The starting design is a 73-residue minibinder that lays two helices against a bacterial DUF2199 domain-containing protein.

Target sequence: MSRRWQCGTCGEWHGDLPLCFGWDAPAQWSILSDAERRNSELADSACVIETANETSFYVRGHIEIPIRDYAEPFIWSVWASLSEMSFEHAMEHWNTEGREADEPYFGWLCSSLPVYPDTMFLKTGVQSMPVGLVPLITLEPTDHPLAVDQRSGVDIEQVQSWAERLLHD

Starting design: MSRKTLRRRRIRNALFFLGFGEPVREGDFALLASLIAEGPIPLADLTDEELIEIHRRAFERVARRYRRRRRRR

Folding the sequences together gives this model.
Amino acid sequence: MSRRWQCGTCGEWHGDLPLCFGWDAPAQWSILSDAERRNSELADSACVIETANETSFYVRGHIEIPIRDYAEPFIWSVWASLSEMSFEHAMEHWNTEGREADEPYFGWLCSSLPVYPDTMFLKTGVQSMPVGLVPLITLEPTDHPLAVDQRSGVDIEQVQSWAERLLHD
Amino acid sequence: MSRKTLRRRRIRNALFFLGFGEPVREGDFALLASLIAEGPIPLADLTDEELIEIHRRAFERVARRYRRRRRRR
């Protein structure tokens, strides 16, 4: 089967099906004032937000969704908040060989995935991966559809449906 | 995890670190296409060490600021 696909919204044929989507920052970043952003720091895999009343800590991680009968998973590249202690540990071990043996951190999902019901603050485990990879994010095994999809996988047609939503809003 | 799988995953991670990831927003897509067209090196030609260095940099600016914030003058 060709990996080109026809969009159900616009009727046009698109190229290769995207197998990952992600956000450049935790959701909390988008609502900061310019002054708050200047007092905060965002990089590709980490973020520290400082407002008048609190400091908060985030890392990028990947939620892998198995695609049935397909060689690679779909990836949501997302953000999770961590406690300061967990963030310090992740920071200190960011380049440490063997870190994938560390216990997972607890984190809250801080990306709003529009193809799902409210995903903000879903509970997660944040597992260090070998150096060169962002953490693997595993949702608490509830009945939330994102958690179900992570456990059970999706068909390729579901990925096409997500692409239609995300490319055409 | 096999060496080939690990390398393939590191390349996909680097796309997010360099802003070459799959489209996430309509406005960001045009910016990413411009960066890809002007990018200095195809990611497939990078060594494992270079891929790891991109990963290291993805956290470094935040780590430096966090450590500065904790210091007392």
């Amino acid at each position: 089967m060709s990996r080109r696909w026809q969009c159900g919204t616009c009727g046009e044929w698109h190229g290769d099906l995207p197998l990952c989507f992600g956000w450049d920052a935790p959701a909390q970043w988008s609502i900061l004032s310019d002054a708050e952003r200047r007092n905060s720091e965002l990089a590709d895999s980490a973020c520290v937000i400082e407002t008048a009343n609190e400091t908060s800590f985030y890392v990028r991680g990947h939620i892998e969704i198995p695609i049935r009968d397909y060689a690679e998973p779909f990836i949501w590249s997302v953000w999770a908040s961590l406690s300061e202690m967990s963030f310090e540990h992740a920071m200190e071990h960011w380049n440490t060989e063997g870190r994938e043996a560390d216990e997972p951190y607890f984190g809250w999902l801080c990306s709003s995935l529009p193809v799902y019901p409210d995903t903000m603050f879903l509970k997660t485990g944040v597992q260090s991966m070998p150096v060169g990879l962002v953490p693997l994010i595993t949702l608490e095994p509830t009945d939330h559809p994102l958690a179900v999809d992570q456990r059970s996988g999706v068909d390729i047609e579901q990925v096409q449906s997500w692409a239609e939503r995300l490319l055409h809003d | 995890m096999s060496r080939k799988t690990l390398r393939r995953r590191r390349i996909r991670n680097a796309l997010f670190f360099l802003g070459f990831g799959e489209p996430v927003r309509e406005g960001d897509f045009a910016l990413l296409a411009s960066l890809i067209a002007e990018g200095p090196i195809p990611l497939a030609d990078l060594t494992d060490e270079e891929l790891i260095e991109i990963h290291r940099r993805a956290f470094e600016r935040v780590a430096r600021r966090y450590r500065r914030r904790r210091r007392r003058r």

The binder's first helix runs along the target's P130–V134 loop and reaches the strands carrying C20, H62 and S77. Its fourth, C-terminal helix lies between the target's S40–V48 stretch and a helical surface bearing F87, M91 and W94. Both helices are rich in arginine, and the target surface is rich in glutamate. All structures and binding changes here are computed, by a model that judges predicted interfaces, and none is measured. Each variant is compared with its parent, the best design up to that point.

F59Y is a poorer predicted binder than the starting design. The binder's F59 sits among the target's A46, V59, F87, M91 and W94. Tyrosine adds a contact with S45 but loses V59 and F87, and the binder's nearby H55 gives up its hydrogen bonds to target W94 while forming one to R99. The added hydroxyl probably suits this hydrophobic pocket poorly and displaces the ring.

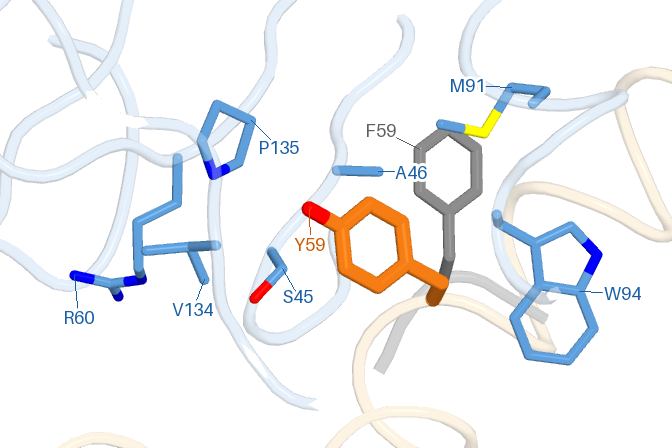
F59Y near target S45, A46, M91 and W94, with the old side chain gray, the new one orange and target residues blue. Each close-up shows one of several predicted models, with close polar atoms joined by dashes; the text follows the consensus of the predictions, so the two can differ.

L6K scores far below the parent. The binder's L6, in the first helix, rests against P130 and L133 of the target loop. With lysine, the model cannot place the binder reliably, so there are no new contacts to read. A likely cost is bringing a charge to a nonpolar patch that leucine covers well.

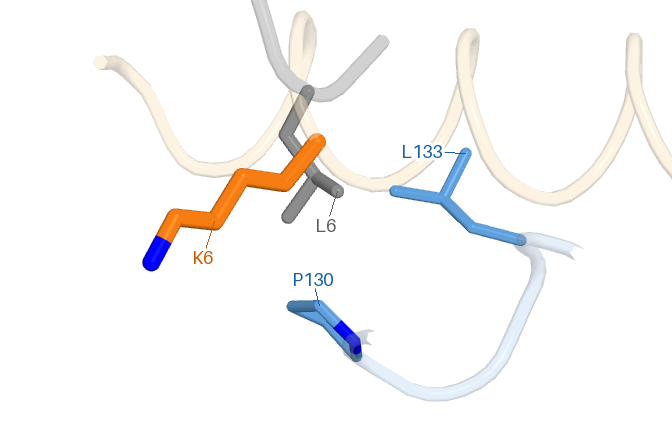
L6K laid onto the parent's pose, beside target P130 and L133.

The double mutation R12E+R56D is predicted to bind more weakly. In the parent, binder R12 forms a salt bridge with target E72, hydrogen-bonds to the L19 backbone and leans on I75, while binder R56 touches target N95. The variant's placement is uncertain. Reversing the charge next to E72 could turn attraction into repulsion, but the two mutations cannot be judged separately.

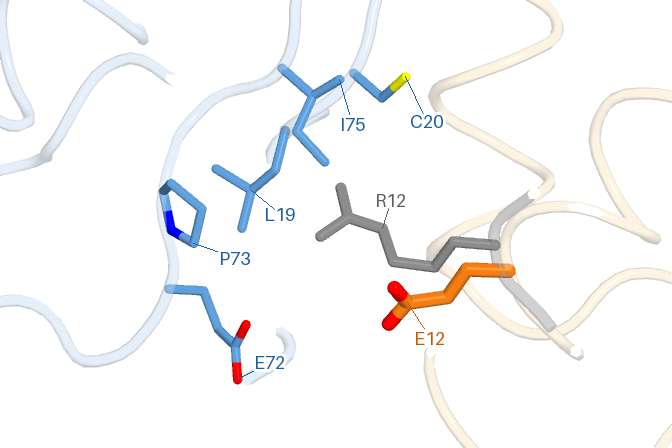
R12E with target L19, C20, E72, P73 and I75.

E22W+R65N scores about level with the parent and is not kept. Binder E22, on the first strand, has no stable partner, whereas tryptophan lies against target G22 and hydrogen-bonds to D24. In the fourth helix, R65 forms a salt bridge with target E41 and hydrogen bonds to the R38–S40 backbone, while the shorter asparagine only grazes E41. A gain may offset a loss here, or both changes may matter little.

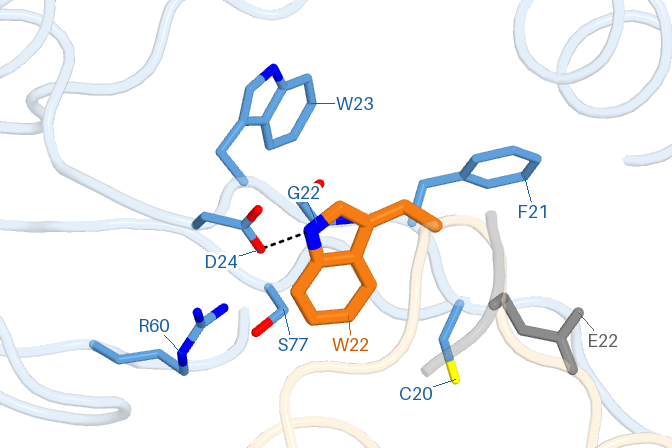
E22W near target F21, G22, W23, D24 and R60.

With F17N, predicted binding becomes much weaker. The binder's F17 extends from the first helix to target D44 and V134. The asparagine variant has no dependable modelled position. A small polar amide presumably cannot replace the broad nonpolar surface that the ring offers V134.

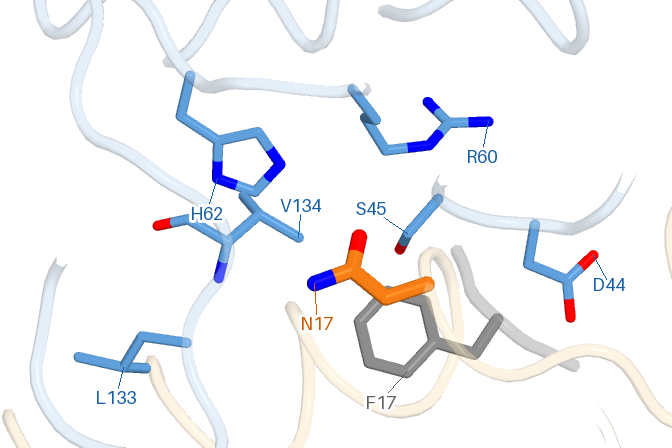
F17N laid onto the parent's pose, with target D44, S45, R60 and V134.

L6S is a much poorer predicted binder. Serine is too short to cover target P130 and L133 as leucine does, and the model finds no convincing arrangement for the complex. Since a long charged residue and a small neutral one both fare badly at binder position 6, the loss of leucine's hydrophobic bulk is the simplest shared explanation.

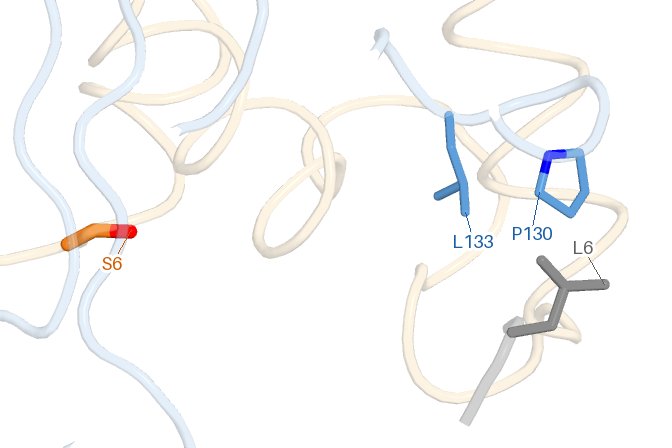
L6S laid onto the parent's pose, next to target P130 and L133.

R61M+V62L falls far below the parent's score. Binder R61 forms a salt bridge with target E41 and a hydrogen bond to the L42 backbone. Its neighbour V62 nestles between target E41–A43 and A46–V48. The variant cannot be positioned with confidence. Methionine lacks arginine's polar interactions and leucine may crowd the valine's site, so either or both could be responsible.

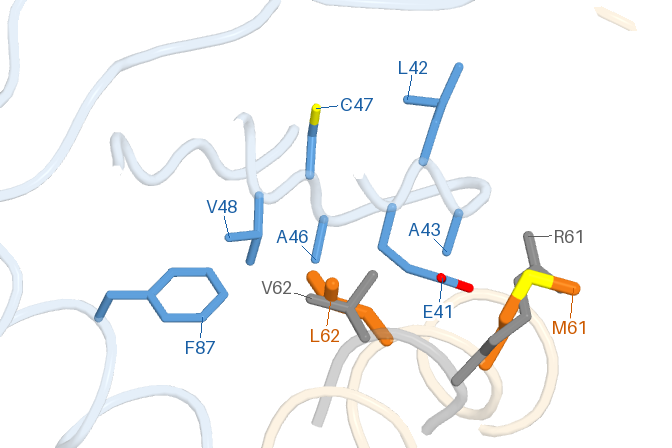
R61M and V62L with target E41, L42, A43, A46, C47 and V48.

V24L+V62E is predicted to bind far more weakly. Binder V24, on the first strand, makes no lasting target contact in the parent, while V62 is closely surrounded. The modelled complex is too uncertain to give new contacts. Pushing a carboxylate into a largely nonpolar recess beside target E41 looks the likelier cause, although an effect of V24L cannot be excluded.

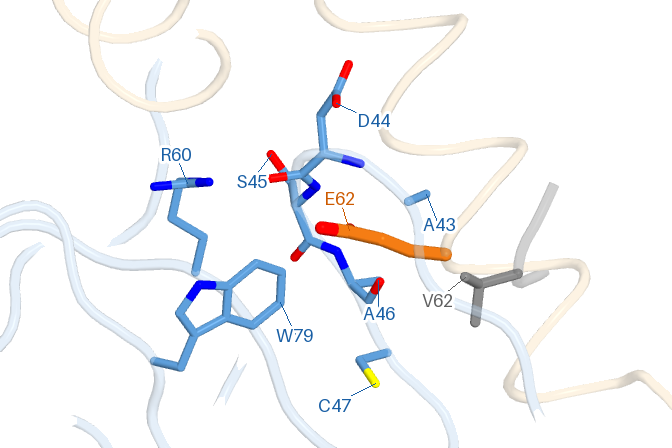
V62E laid onto the parent's pose, near target A43, D44, S45, A46 and C47.

Y66Q also scores far below the parent. The binder's Y66 does two jobs in the fourth helix: its ring lies against target F57 and M91, and it hydrogen-bonds to E84 and E88. No reliable placement emerges with glutamine. An amide can form hydrogen bonds, but it probably cannot reproduce tyrosine's combination of reach and flat aromatic surface.

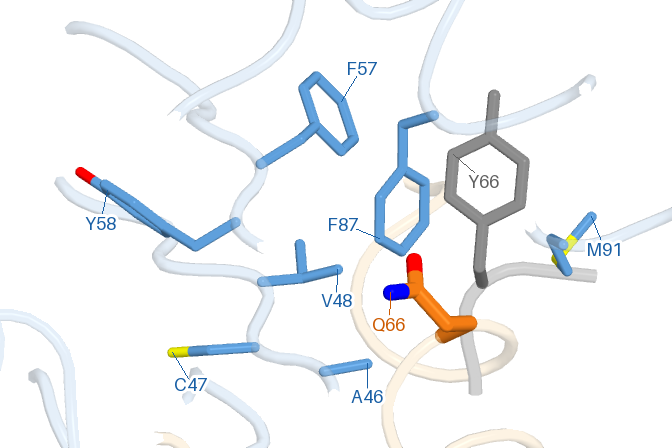
Y66Q laid onto the parent's pose, with target V48, F57, F87 and M91.

N13D+G21R is a much better predicted binder and becomes the new parent. In the first helix, D13 keeps the asparagine's contacts with target L133 and V134, including the hydrogen bond to the V134 backbone. In the following loop, where glycine had no regular partner, R21 forms a salt bridge with target D44. Elsewhere, binder H55 gains a hydrogen bond to target R99, and binder R12 loses its bonds to L19 and E72. The new salt bridge is a tempting explanation, but this variant does not isolate either mutation.

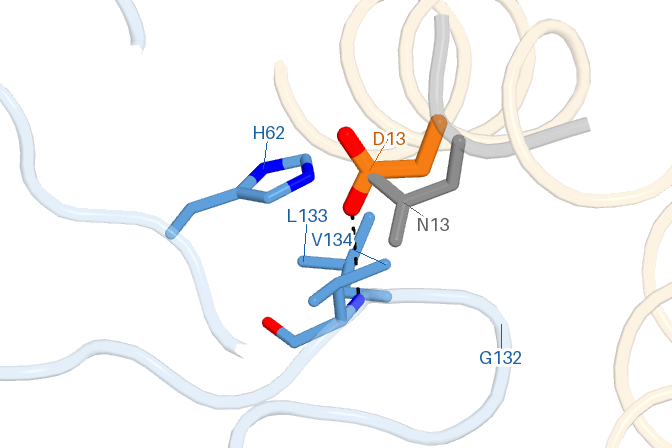
N13D with target H62, G132, L133 and V134.

Added to this parent, F16L is predicted to bind much more weakly. The binder's F16 spans target C20, R60, H62 and S77. Leucine retains C20 and H62 but loses R60 and S77, and the binder shifts on the target. Hydrophobicity alone seems insufficient here, as the breadth of the ring probably helps seat the first helix.

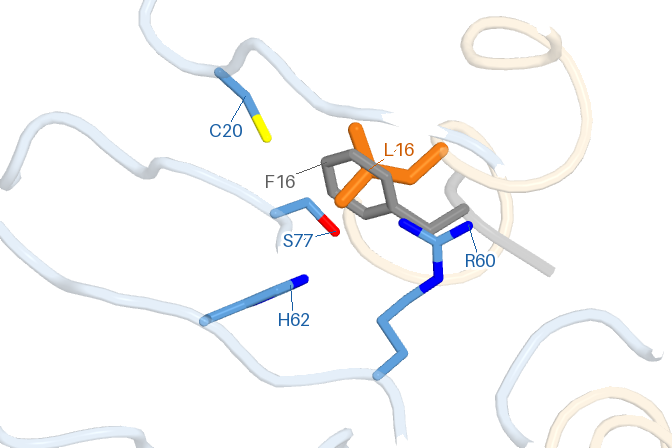
F16L among target C20, R60, H62 and S77.

R21H leaves the score essentially unchanged, so arginine stays. Histidine gives up the salt bridge to target D44 and instead touches and hydrogen-bonds to target D24 and R60. This binder loop position appears to accept different polar partners, which suggests that the D44 salt bridge itself is dispensable.

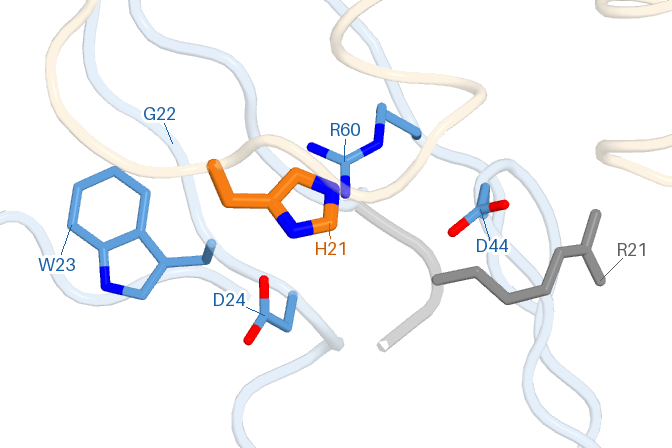
R21H with the old binder laid onto the new pose, near target D24, D44 and R60.

R61N makes a far poorer predicted binder. Asparagine hardly reaches target E41, and arginine's salt bridge, its hydrogen bond to the L42 backbone and its contact with A43 all disappear. Further along the helix, binder V62 loses target C47 and binder Y66 loses its close packing with E84. The long, charged side chain may help hold this whole stretch in place.

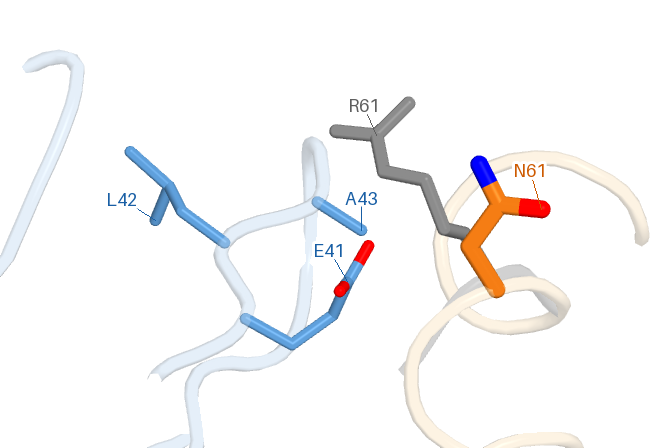
R61N beside target E41, L42 and A43.

E22I scores far above the parent and is carried forward with N13D+G21R. Binder E22 only brushes target D24, and isoleucine has no consistent target contact at all. The gains lie nearby: binder V24 meets target L167, and binder G27 forms a backbone hydrogen bond with target D24, although binder R21 comes close to the like-charged target R60. Direct contacts at position 22 do not explain the result. Isoleucine may stabilize the strand, as β-branched residues often do, or relieve repulsion from D24. E22W also removed that charge without a net gain, though R65N clouds the comparison.

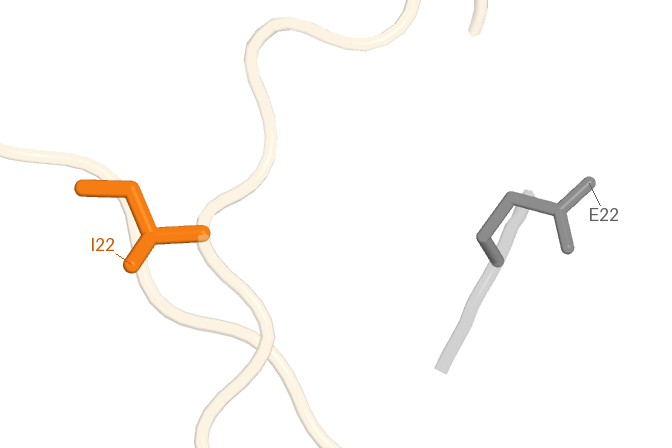
E22I with the old binder laid onto the new pose and no target residue close enough to draw.

On this parent, R61Y is predicted to bind far more weakly. Tyrosine makes only glancing contact with target E41, without arginine's salt bridge or its hydrogen bond to the L42 backbone. Binder R69 picks up a salt bridge to E41, but binder A58 loses its backbone hydrogen bond with target D44. With both a small and a large neutral residue scoring poorly, arginine's charge and hydrogen-bonding geometry seem to matter more than bulk.

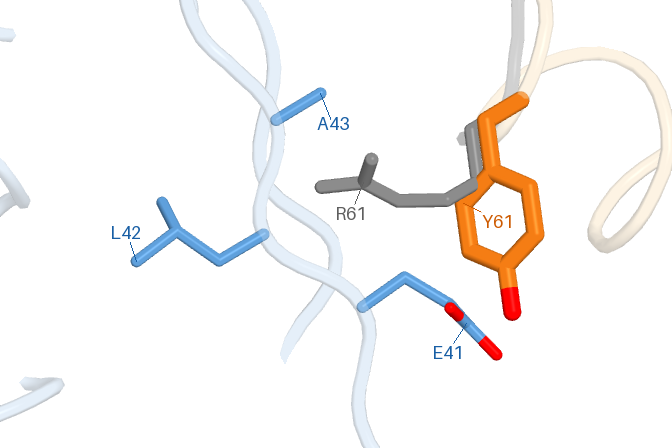
R61Y beside target E41, L42 and A43.

The best design overall is N13D+G21R+E22I, a far better predicted binder than the start, with a confidently modelled interface.

Final design: MSRKTLRRRRIRDALFFLGFRIPVREGDFALLASLIAEGPIPLADLTDEELIEIHRRAFERVARRYRRRRRRR

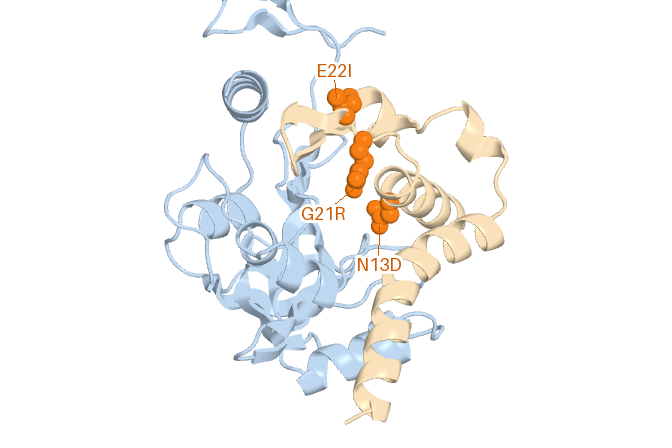
The whole final complex, with the target pale blue, the binder pale orange and side chains that differ from the start as orange spheres.

In this model both original helices remain engaged, and the segment between them now contributes too. Binder G27, F29, L31 and A33 form backbone hydrogen bonds along the target's L17–D24 stretch, and binder R21 pairs with target D24.

The predictions favor a binder that keeps its hydrophobic anchors. In the first helix, these are leucine at position 6 for target P130 and L133, and phenylalanines at 16 and 17 for the C20/H62/S77 surface and V134. In the fourth helix, they are phenylalanine at 59 for the pocket around target F87 and W94, and tyrosine at 66 for F57, M91 and the neighbouring glutamates. Arginine at binder position 61 is favored opposite target E41. Keeping a compact valine at 62 and arginine at 12 also looks prudent, though that evidence comes only from double mutations.

The room for predicted improvement lies around the binder's first loop and strand, with arginine or histidine at 21, in designs carrying D13, and isoleucine at 22. The changes to avoid are polar or charged residues at the hydrophobic anchors, a smaller side chain at 16, a hydroxyl at 59 and a neutral replacement for R61.